# Designing an antibody Fv against an HTH luxR-type domain

The target is an HTH luxR-type domain-containing protein from Actinomycetes.

Target sequence: MTALRQGGPDGAQALLTARQTEVVRLAALGLTAKETARRLGISKNTVDEHLSEARRRVGATTKSHLVGWAVASGIVPG

Starting Fv, with VH and VL each numbered sequentially: VH: QITLKESGPTLVKPTQTLTLTCTFSGFSLSTTDTDVSWIRQPPGKALEWLASIDKNDFKVYNPSLKSRLTVTKDTSKNQVVLTMTNMDPVDTATYYCARDTGPSFDYWGQGTLVTVSS VL: DIQMTQSPSSLSTSVGDRVTITCRASQDISKNLAWYQQKPGKAPKLLIYDATSLQSGVASRFSGSGSGTDFTFTISSLQPEDVATYFCQQDNMPPLTFGQGTKLEIK

Backbone model:
Amino acid sequence: MTALRQGGPDGAQALLTARQTEVVRLAALGLTAKETARRLGISKNTVDEHLSEARRRVGATTKSHLVGWAVASGIVPG
Amino acid sequence: QITLKESGPTLVKPTQTLTLTCTFSGFSLSTTDTDVSWIRQPPGKALEWLASIDKNDFKVYNPSLKSRLTVTKDTSKNQVVLTMTNMDPVDTATYYCARDTGPSFDYWGQGTLVTVSS
Amino acid sequence: DIQMTQSPSSLSTSVGDRVTITCRASQDISKNLAWYQQKPGKAPKLLIYDATSLQSGVASRFSGSGSGTDFTFTISSLQPEDVATYFCQQDNMPPLTFGQGTKLEIK
């Protein structure tokens, strides 16, 4: 996965779109997909799509793995 | 054993404000990640979602009724309160509170019928 | 708003029969759909969530299928206690919306 060779917040942020980053940040804060959807004014389907694509881009297999990656990469404050 | 119970007036005059309280037992609003919704059902008609309040006190309202609705949560009393202004006979319905902890609405109160009559 | 169109509106059938109820969403809701049973004077009871997942404590004769816009609810062998109205509900986007219901009766 090409995503794993990038480091630091700027490199990690370049892998994710702005909306994907927002969704991942809210997930790291403990919001469910349903809560995230309501907070951002989008559908739960769209949130799930963002999470799925974010996982694909960073090579994460689970939401927990994606959140852990986001914290470790510095795009979410630790 | 988790229960939800709606309480408030059963008869309201047109133009009055309705206040309903949902009280939770066997479950704490302060310690559990849950959303609470108010849903109503006019006699013989489909359910209509009114409002939700999440664990972080973020509120979402049905846009068709938003100007008339307020939902609040008092975790110290284990209660969620719905206020609906300017009641009209078409608002006659059974009002439910319901819990959502992931799967849709898994626990409902018994409902309280509110009649709005002139 | 996402409209939920449910059919049939009523159904009369015999104990032991297979019952099928359909629900169509006006736009793609993925699998964000629930099915409820409601008996007269009672609150709805959740049967199926996420289109296909059986709620805990619900009999295995109840099942759901579908994704996107077209969903099906099935009772494999109707029992007398299954007389009720059944509703679908989308959980994809506010306002959360319900089907008009299917009233199920025994002949």
């Amino acid at each position: 996965m090409t995503a794993l060779r990038q480091g630091g917040p700027d490199g990690a942020q370049a892998l994710l779109t702005a909306r994907q980053t927002e969704v991942v940040r809210l997930a790291a804060l403990g919001l469910t997909a349903k809560e995230t959807a309501r907070r951002l004014g989008i559908s739960k389907n769209t949130v799930d799509e963002h999470l799925s694509e974010a996982r694909r881009r960073v090579g994460a297999t689970t939401k927990s793995h994606l959140v852990g990656w986001a914290v470790a990469s510095g795009i979410v404050p630790g | 054993q988790i229960t939800l119970k709606e309480s408030g007036p059963t008869l309201v005059k047109p133009t009055q404000t309705l206040t309903l309280t949902c009280t939770f037992s066997g479950f704490s609003l302060s310690t559990t990640d849950t959303d609470v919704s108010w849903i109503r059902q006019p006699p013989g008609k489909a359910l209509e979602w009114l409002a939700s309040i999440d664990k972080n006190d973020f509120k979402v309202y049905n846009p068709s009724l938003k100007s008339r609705l307020t939902v609040t949560k008092d975790t110290s009393k284990n209660q969620v309160v719905l206020t609906m202004t300017n009641m009209d006979p078409v608002d006659t319905a059974t009002y439910y509170c319901a819990r959502d902890t992931g799967p849709s609405f898994d626990y409902w109160g018994q409902g309280t019928l509110v009649t709005v009559s002139s | 708003d996402i409209q939920m169109t449910q059919s049939p509106s009523s159904l009369s059938t015999s104990v032991g029969d297979r019952v099928t109820i359909t629900c169509r969403a006006s736009q793609d809701i993925s699998k964000n759909l629930a099915w409820y049973q409601q008996k007269p004077g009672k609150a709805p009871k959740l049967l199926i969530y996420d289109a296909t997942s059986l709620q805990s404590g619900v009999a295995s004769r109840f099942s759901g299928s579908g994704s996107g816009t077209d969903f099906t609810f099935t009772i494999s062998s109707l029992q007398p206690e299954d007389v009720a109205t059944y509703f679908c509900q989308q959980d994809n986007m506010p306002p959360l919306t319900f089907g008009q219901g299917t009233k199920l009766e025994i002949k």

Every structure described here is a computed model of the complex, and every binding outcome is a prediction drawn from such models rather than a measurement.

## Round 1: VH Gly102→Lys

VH Gly102, in CDR-H3, only grazes target Lys34. Replacing it with lysine leaves predicted binding about the same, so the starting design remains the reference, the best design so far. The lysine also just brushes Lys34, which suggests that its length and charge go unused.

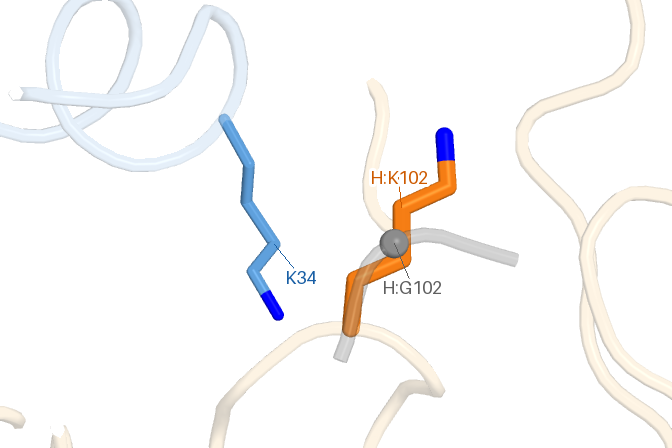
VH Gly102→Lys near target Lys34, with the old side chain in gray, the new one in orange and the target in blue. Only one of the repeated predictions is pictured each time, with dashes for its possible hydrogen bonds; a bond that most other predictions lack is treated as absent in the text.

## Round 2: VH Asn56→Phe + VH Asp100→Gly

VH Asn56 (CDR-H2) lightly touches target Leu31 and Arg39, while VH Asp100 (CDR-H3) lies against target Lys34 in a salt bridge. The pair is predicted to impair binding severely and is dropped. The variant cannot be placed reliably on the target, so its contacts are unknown. Losing the acid is a plausible cause, though the bulky phenylalanine may contribute.

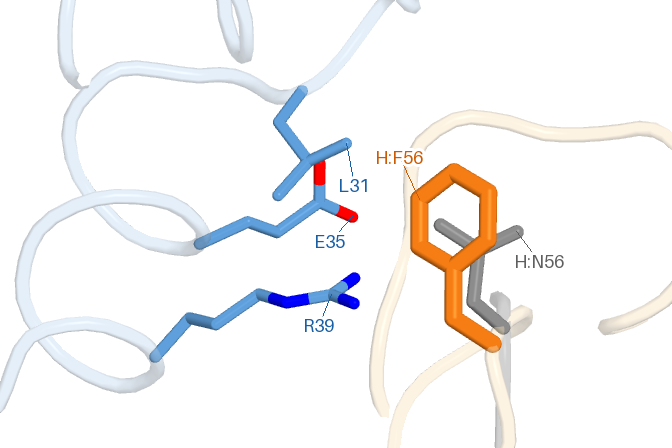
VH Asn56→Phe with target Leu31, Glu35 and Arg39.

## Round 3: VH Asp33→Gly

VH Asp33, in CDR-H1, has no consistent contact with the target. Glycine here is predicted to improve binding, and the variant becomes the reference.

The Gly33 backbone hydrogen-bonds to target Lys34 and Glu35. Lys34 also gains a salt bridge to VH Asp35 and a hydrogen bond to the VH Asp100 backbone. VL Asp91 switches its salt bridge from Lys34 to target Lys44, and VH Lys55 loses its bond to the target Gly30 backbone. Removing the side chain probably lets the loop's main chain settle against the target helix.

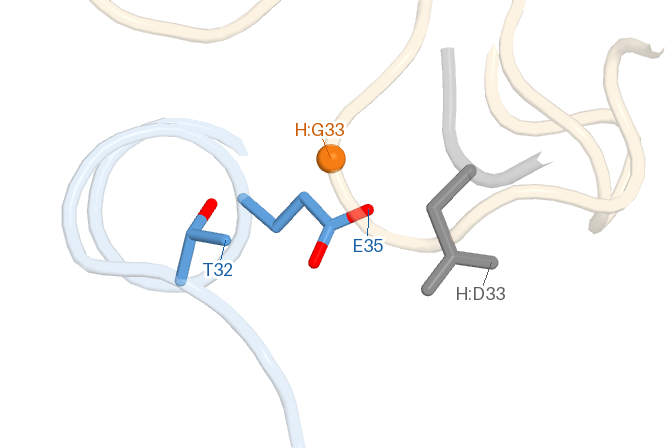
VH Asp33→Gly with target Thr32 and Glu35, the old binder overlaid on the new pose.

## Round 4: VH Asp54→Ser + VH Asp100→Glu

VH Asp54 (CDR-H2) forms a salt bridge with target Arg39 but sits near the like-charged Glu35. VH Asp100 pairs with target Lys34 and Arg38 and also bonds to Lys34 through its backbone. Together the replacements are predicted to impair binding, and the reference stands.

Ser54 makes no lasting contact, while Glu100 keeps the salt bridges but loses the backbone bond. The cost may lie in releasing Arg39, in the longer acid's fit, or in both.

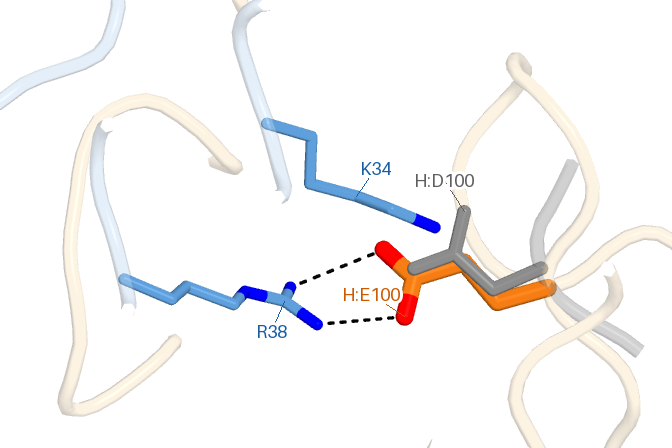
VH Asp100→Glu with target Lys34 and Arg38.

## Round 5: VH Ser52→Asp + VH Asp100→Gln

VH Ser52 (CDR-H2) just reaches target Arg38, which VH Asp100 engages along with Lys34. Relocating the negative charge this way is predicted to impair binding, so neither replacement is kept. Asp52 forms a salt bridge with Arg38, but Gln100 only skims Lys34 and Arg38, and VH Asp54 loses target Arg39. The new ion pair apparently cannot repay those losses.

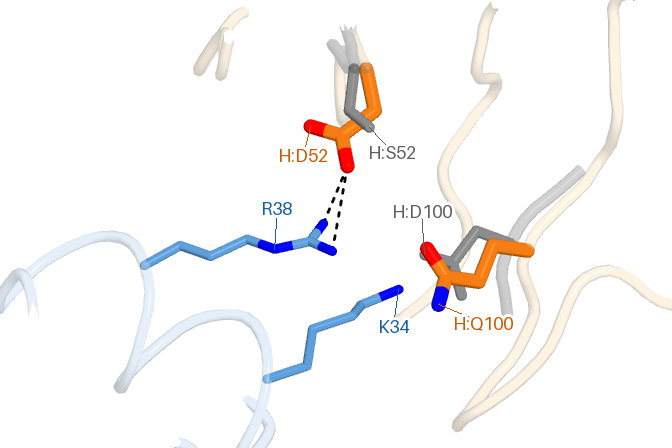
VH Ser52→Asp + VH Asp100→Gln with target Lys34 and Arg38.

## Round 6: VH Thr32→Pro + VH Lys55→Arg

VH Thr32 (CDR-H1) brushes target Gly30, Thr32 and Glu35, and VH Lys55 (CDR-H2) has no stable partner in the reference. This combination is predicted to improve binding and becomes the new reference.

Arg55 hydrogen-bonds to the Gly30 backbone and forms a salt bridge with Glu35, while Pro32 stays peripheral. VL Met93 gains contact with target Ile42 and VH Asp35 no longer crowds Glu35, though VH Asp100 loses its bridge to target Arg38. Arginine's broad guanidinium group may span its partners better than lysine, and proline may stiffen CDR-H1, but their effects cannot be separated.

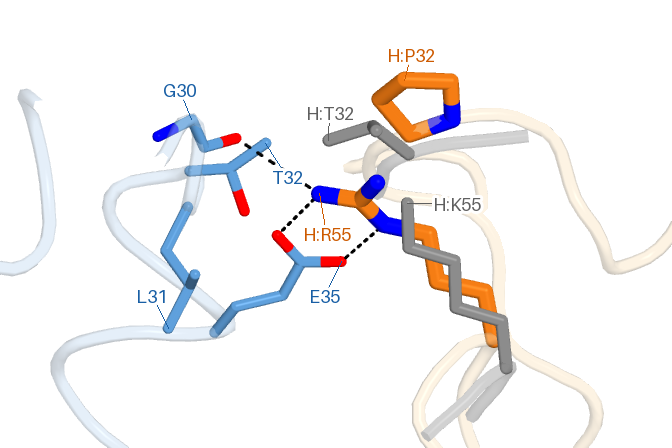
VH Thr32→Pro + VH Lys55→Arg with target Gly30, Leu31, Thr32 and Glu35.

## Round 7: VH Gly102→Glu + VL Met93→Ser

VH Gly102 grazes target Lys34 and Lys44, and VL Met93 (CDR-L3) rests on target loop residues Ile42 and Ser43. The variant is predicted to impair binding and is set aside.

Glu102 hydrogen-bonds to target Thr32 and lies against Lys34, and VH Asp100 regains target Arg38. However, Ser93 does not reach Ile42, and VH Arg55 loses its bond to target Gly30. These losses may outweigh the added polar contacts.

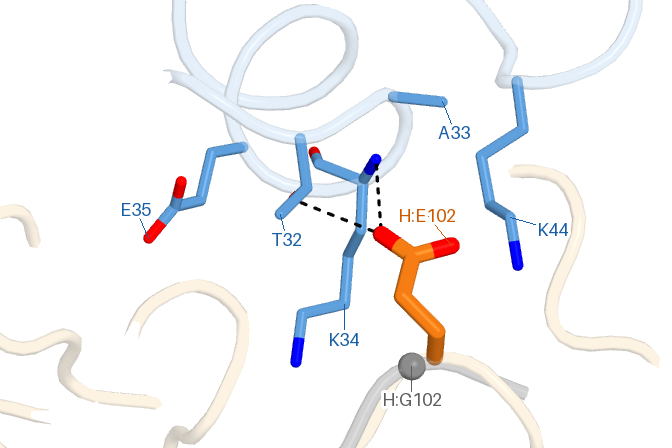
VH Gly102→Glu with target Thr32, Ala33, Lys34, Glu35 and Lys44.

## Round 8: VH Ser52→Asp + VL Leu96→Trp

VH Ser52 and VL Leu96 (CDR-L3) each make glancing contact with target Arg38. Replacing them is predicted to impair binding sharply, leaving the reference in place.

Arg38 gains salt bridges to VH Asp52 and Asp54 and a bond to the VH Phe58 backbone, and Trp96 presses against it and target Lys34. Yet Lys34 loses its bonds to the backbones of VH Gly33 and Asp100. The large indole may push that lysine out of position, although Asp52 could share the blame.

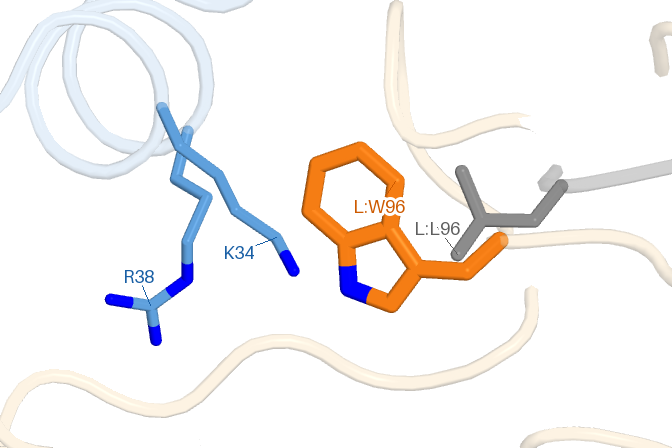
VL Leu96→Trp with target Lys34 and Arg38.

## Round 9: VH Asp100→Gly + VL Met93→Ser

VH Asp100 holds target Lys34 through charge, packing and a backbone bond, while VL Met93 covers target Ile42 and Ser43. Shortening both is predicted to impair binding greatly, and the variant is discarded.

Gly100 scarcely meets Lys34, Ser93 retains only Ser43, and VH Arg55 loses target Gly30, though the VL Asp91 backbone gains a bond to target Lys44. Round 7 also includes Ser93 and suffers less, which points to the missing aspartate as a major cost.

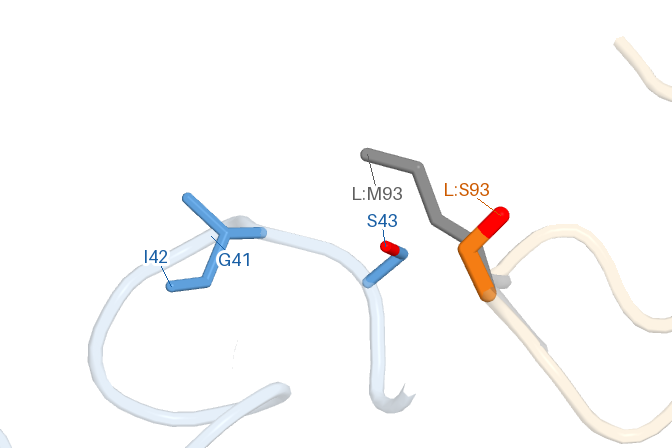
VL Met93→Ser with target Gly41, Ile42 and Ser43.

## Round 10: VH Arg55→Ala + VH Gly102→Ser

VH Arg55 links the target Gly30 backbone and Glu35, whereas VH Gly102 only skirts target Lys34 and Lys44. These replacements are predicted to impair binding and are not adopted. Ala55 has no regular contact, Ser102 is as marginal as glycine, and VH Asp35 again lies near the like-charged Glu35. Loss of the arginine is the likelier explanation.

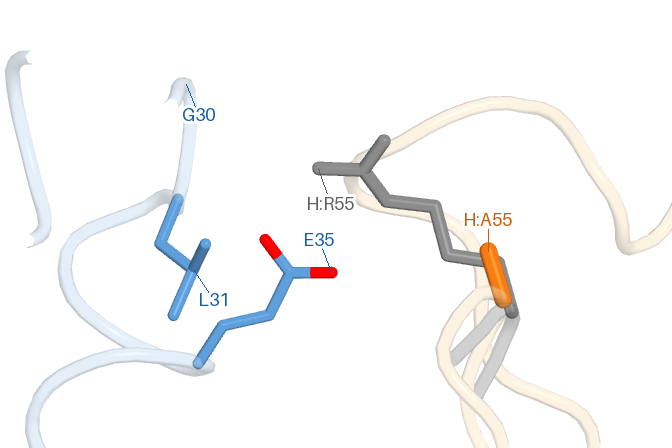
VH Arg55→Ala with target Gly30, Leu31 and Glu35.

## Round 11: VH Ser104→Gly + VL Pro94→Val

VH Ser104 (CDR-H3) has no persistent target contact, and VL Pro94 (CDR-L3) touches target Arg38 only lightly in the reference. The pair is predicted to improve binding, and both enter the reference.

Val94 sits firmly against Arg38, which recovers its salt bridge to VH Asp100. The branched hydrocarbon may steady the arginine beside that acid. Gly104 still has no target partner, but it could help by altering the loop's shape.

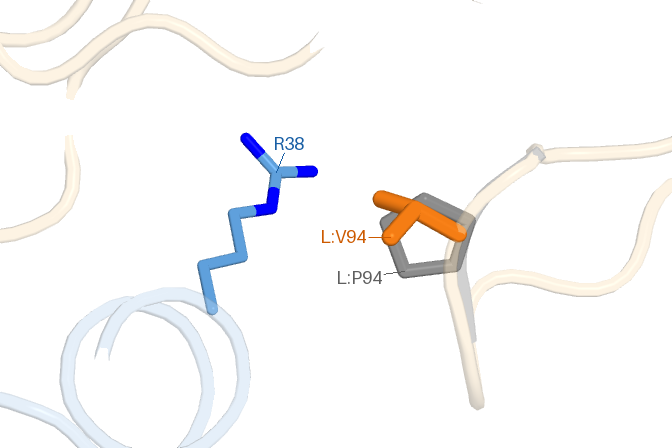
VL Pro94→Val with target Arg38.

## Round 12: VH Asp35→Ile

VH Asp35 (CDR-H1) forms salt bridges with target Lys34 and Arg38. Isoleucine is predicted to impair binding, so aspartate stays.

Ile35 lies against Lys34, which leaves the VH Gly33 backbone and gains contacts with VH Asp100, VH Gly102 and VL Asp91. VH Arg55 also loses target Gly30 and Glu35. A nonpolar group cannot balance the basic pair, and the disturbance seems to spread to neighboring loops.

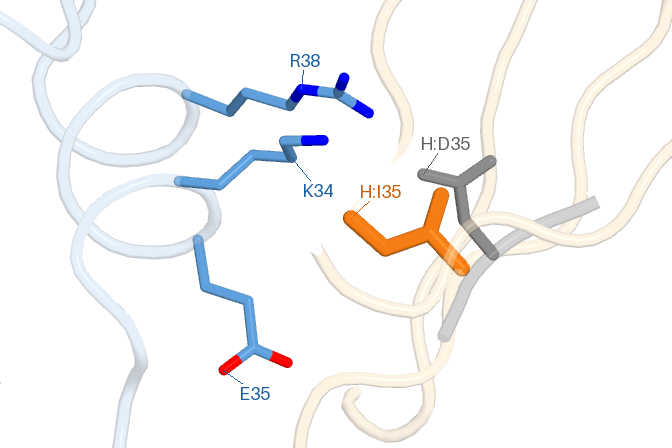
VH Asp35→Ile with target Lys34, Glu35 and Arg38.

## Round 13: VH Gly33→Lys + VL Val94→Ser

The VH Gly33 backbone bonds to target Lys34 and Glu35, and VL Val94 supports target Arg38. Changing both is predicted to impair binding substantially, and the reference is retained.

Lys33 leans on target Thr32 without those backbone bonds, and Ser94 loses touch with Arg38. Lys34 trades bonds to VH Asp35 and the VH Asp100 backbone for VH Gly102 and VL Asp91, while VL Ser30 leaves target Asn45. A side chain at VH 33 probably obstructs close approach, and serine may be too small and polar at VL 94.

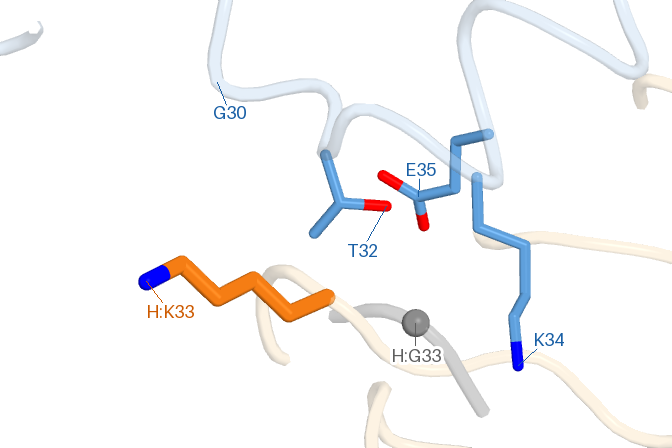
VH Gly33→Lys with target Gly30, Thr32, Lys34 and Glu35.

## Round 14: VH Arg55→Asn + VH Asn56→Asp

VH Arg55 engages target Gly30 and Glu35, and its neighbor VH Asn56 grazes target Arg39. This pair is predicted to impair binding severely and is rejected. No dependable docked arrangement emerges, so contacts cannot explain the result. Removing a positive charge and adding a negative one may make CDR-H2 repel Glu35.

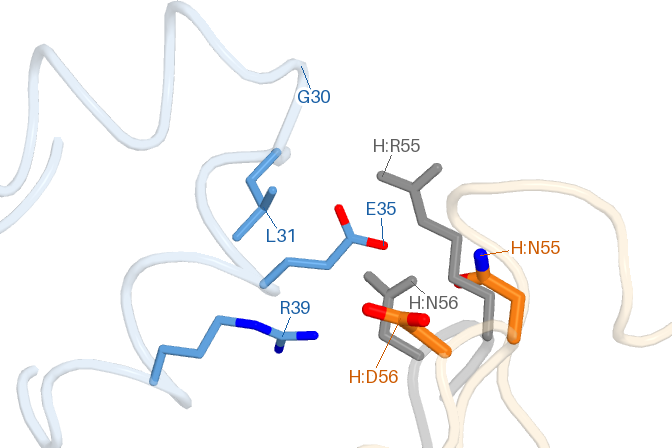
VH Arg55→Asn + VH Asn56→Asp overlaid on the earlier design's pose, with target Gly30, Leu31, Glu35 and Arg39.

## Round 15: VL Asp91→Trp

VL Asp91 (CDR-L3) makes a salt bridge with target Lys44. Tryptophan in its place is predicted to impair binding and is not carried forward. The ring rests against Lys44, but packing appears to be a poor substitute for pairing with the lysine's charge.

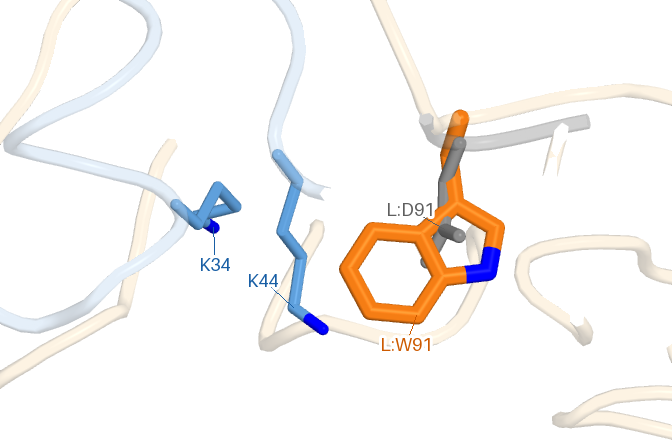
VL Asp91→Trp with target Lys34 and Lys44.

## Round 16: VH Asp54→Phe

VH Asp54 pairs with target Arg39 while lying close to the acidic Glu35. The replacement is predicted to impair binding, and the reference is unchanged.

Phe54 spreads over target Lys34, Glu35 and Arg38, and VL Asp91 and Asn92 add hydrogen bonds to target Arg38 and Lys44, respectively. However, the Arg39 bridge is gone, and VH Asp35 and Asp100 lose their bridges to Arg38. That charge network seems worth more than extra packing or relief from repulsion.

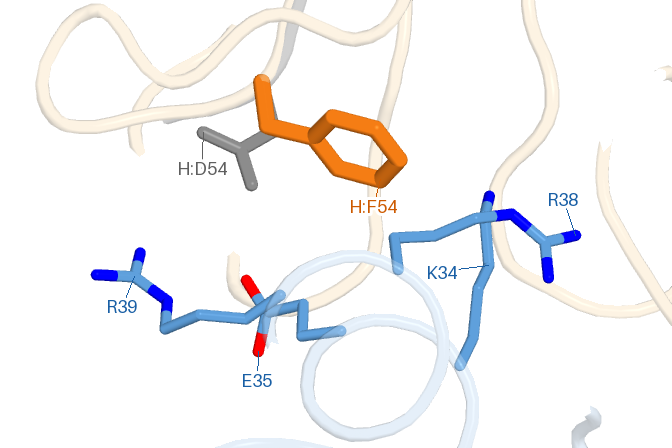
VH Asp54→Phe with target Lys34, Glu35, Arg38 and Arg39.

## The resulting design

The best design is the reference from round 11, which is predicted to bind far better than the start, with moderate confidence in its modeled interface. It carries VH Thr32→Pro + VH Asp33→Gly + VH Lys55→Arg + VH Ser104→Gly + VL Pro94→Val.

Final sequence: VH: QITLKESGPTLVKPTQTLTLTCTFSGFSLSTPGTDVSWIRQPPGKALEWLASIDRNDFKVYNPSLKSRLTVTKDTSKNQVVLTMTNMDPVDTATYYCARDTGPGFDYWGQGTLVTVSS VL: DIQMTQSPSSLSTSVGDRVTITCRASQDISKNLAWYQQKPGKAPKLLIYDATSLQSGVASRFSGSGSGTDFTFTISSLQPEDVATYFCQQDNMVPLTFGQGTKLEIK

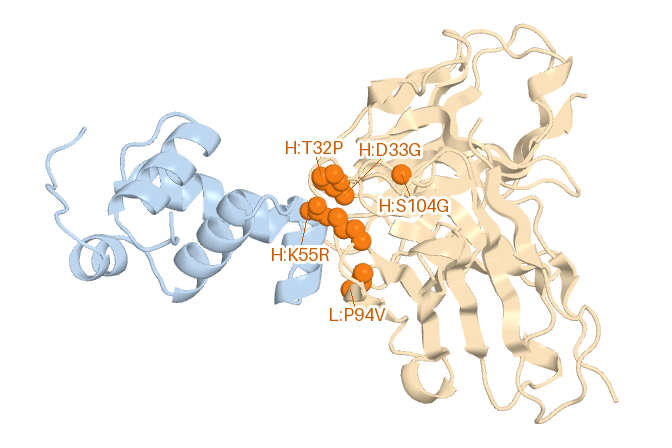
The whole final complex, with the target in pale blue, the binder in pale orange and side chains that differ from the start as orange spheres.

## What this target wants from a binder

The predictions favor aspartates facing the target's basic residues: VH 35 and VH 100 for Lys34 and Arg38, VH 54 for Arg39, and VL 91 for Lys44. They also favor glycine at VH 33, whose backbone bonds to target Lys34 and Glu35.

Paired replacements give less direct support for arginine at VH 55, reaching target Gly30 and Glu35, and for nonpolar side chains in CDR-L3, with VL Met93 on target Ile42 and VL Val94 on target Arg38. VH Phe58 and Val60 and VL Ser30, Asn32 and Asn92 complete the modeled interface but remain untested.

The predictions argue against trading the paired aspartates for hydrophobic residues and, less certainly, against a bulky ring at VL 96 or more negative charge at VH 55 and 56. Added contacts tend not to help predicted binding when they displace the salt bridges and backbone hydrogen bonds around target Lys34 and Arg38.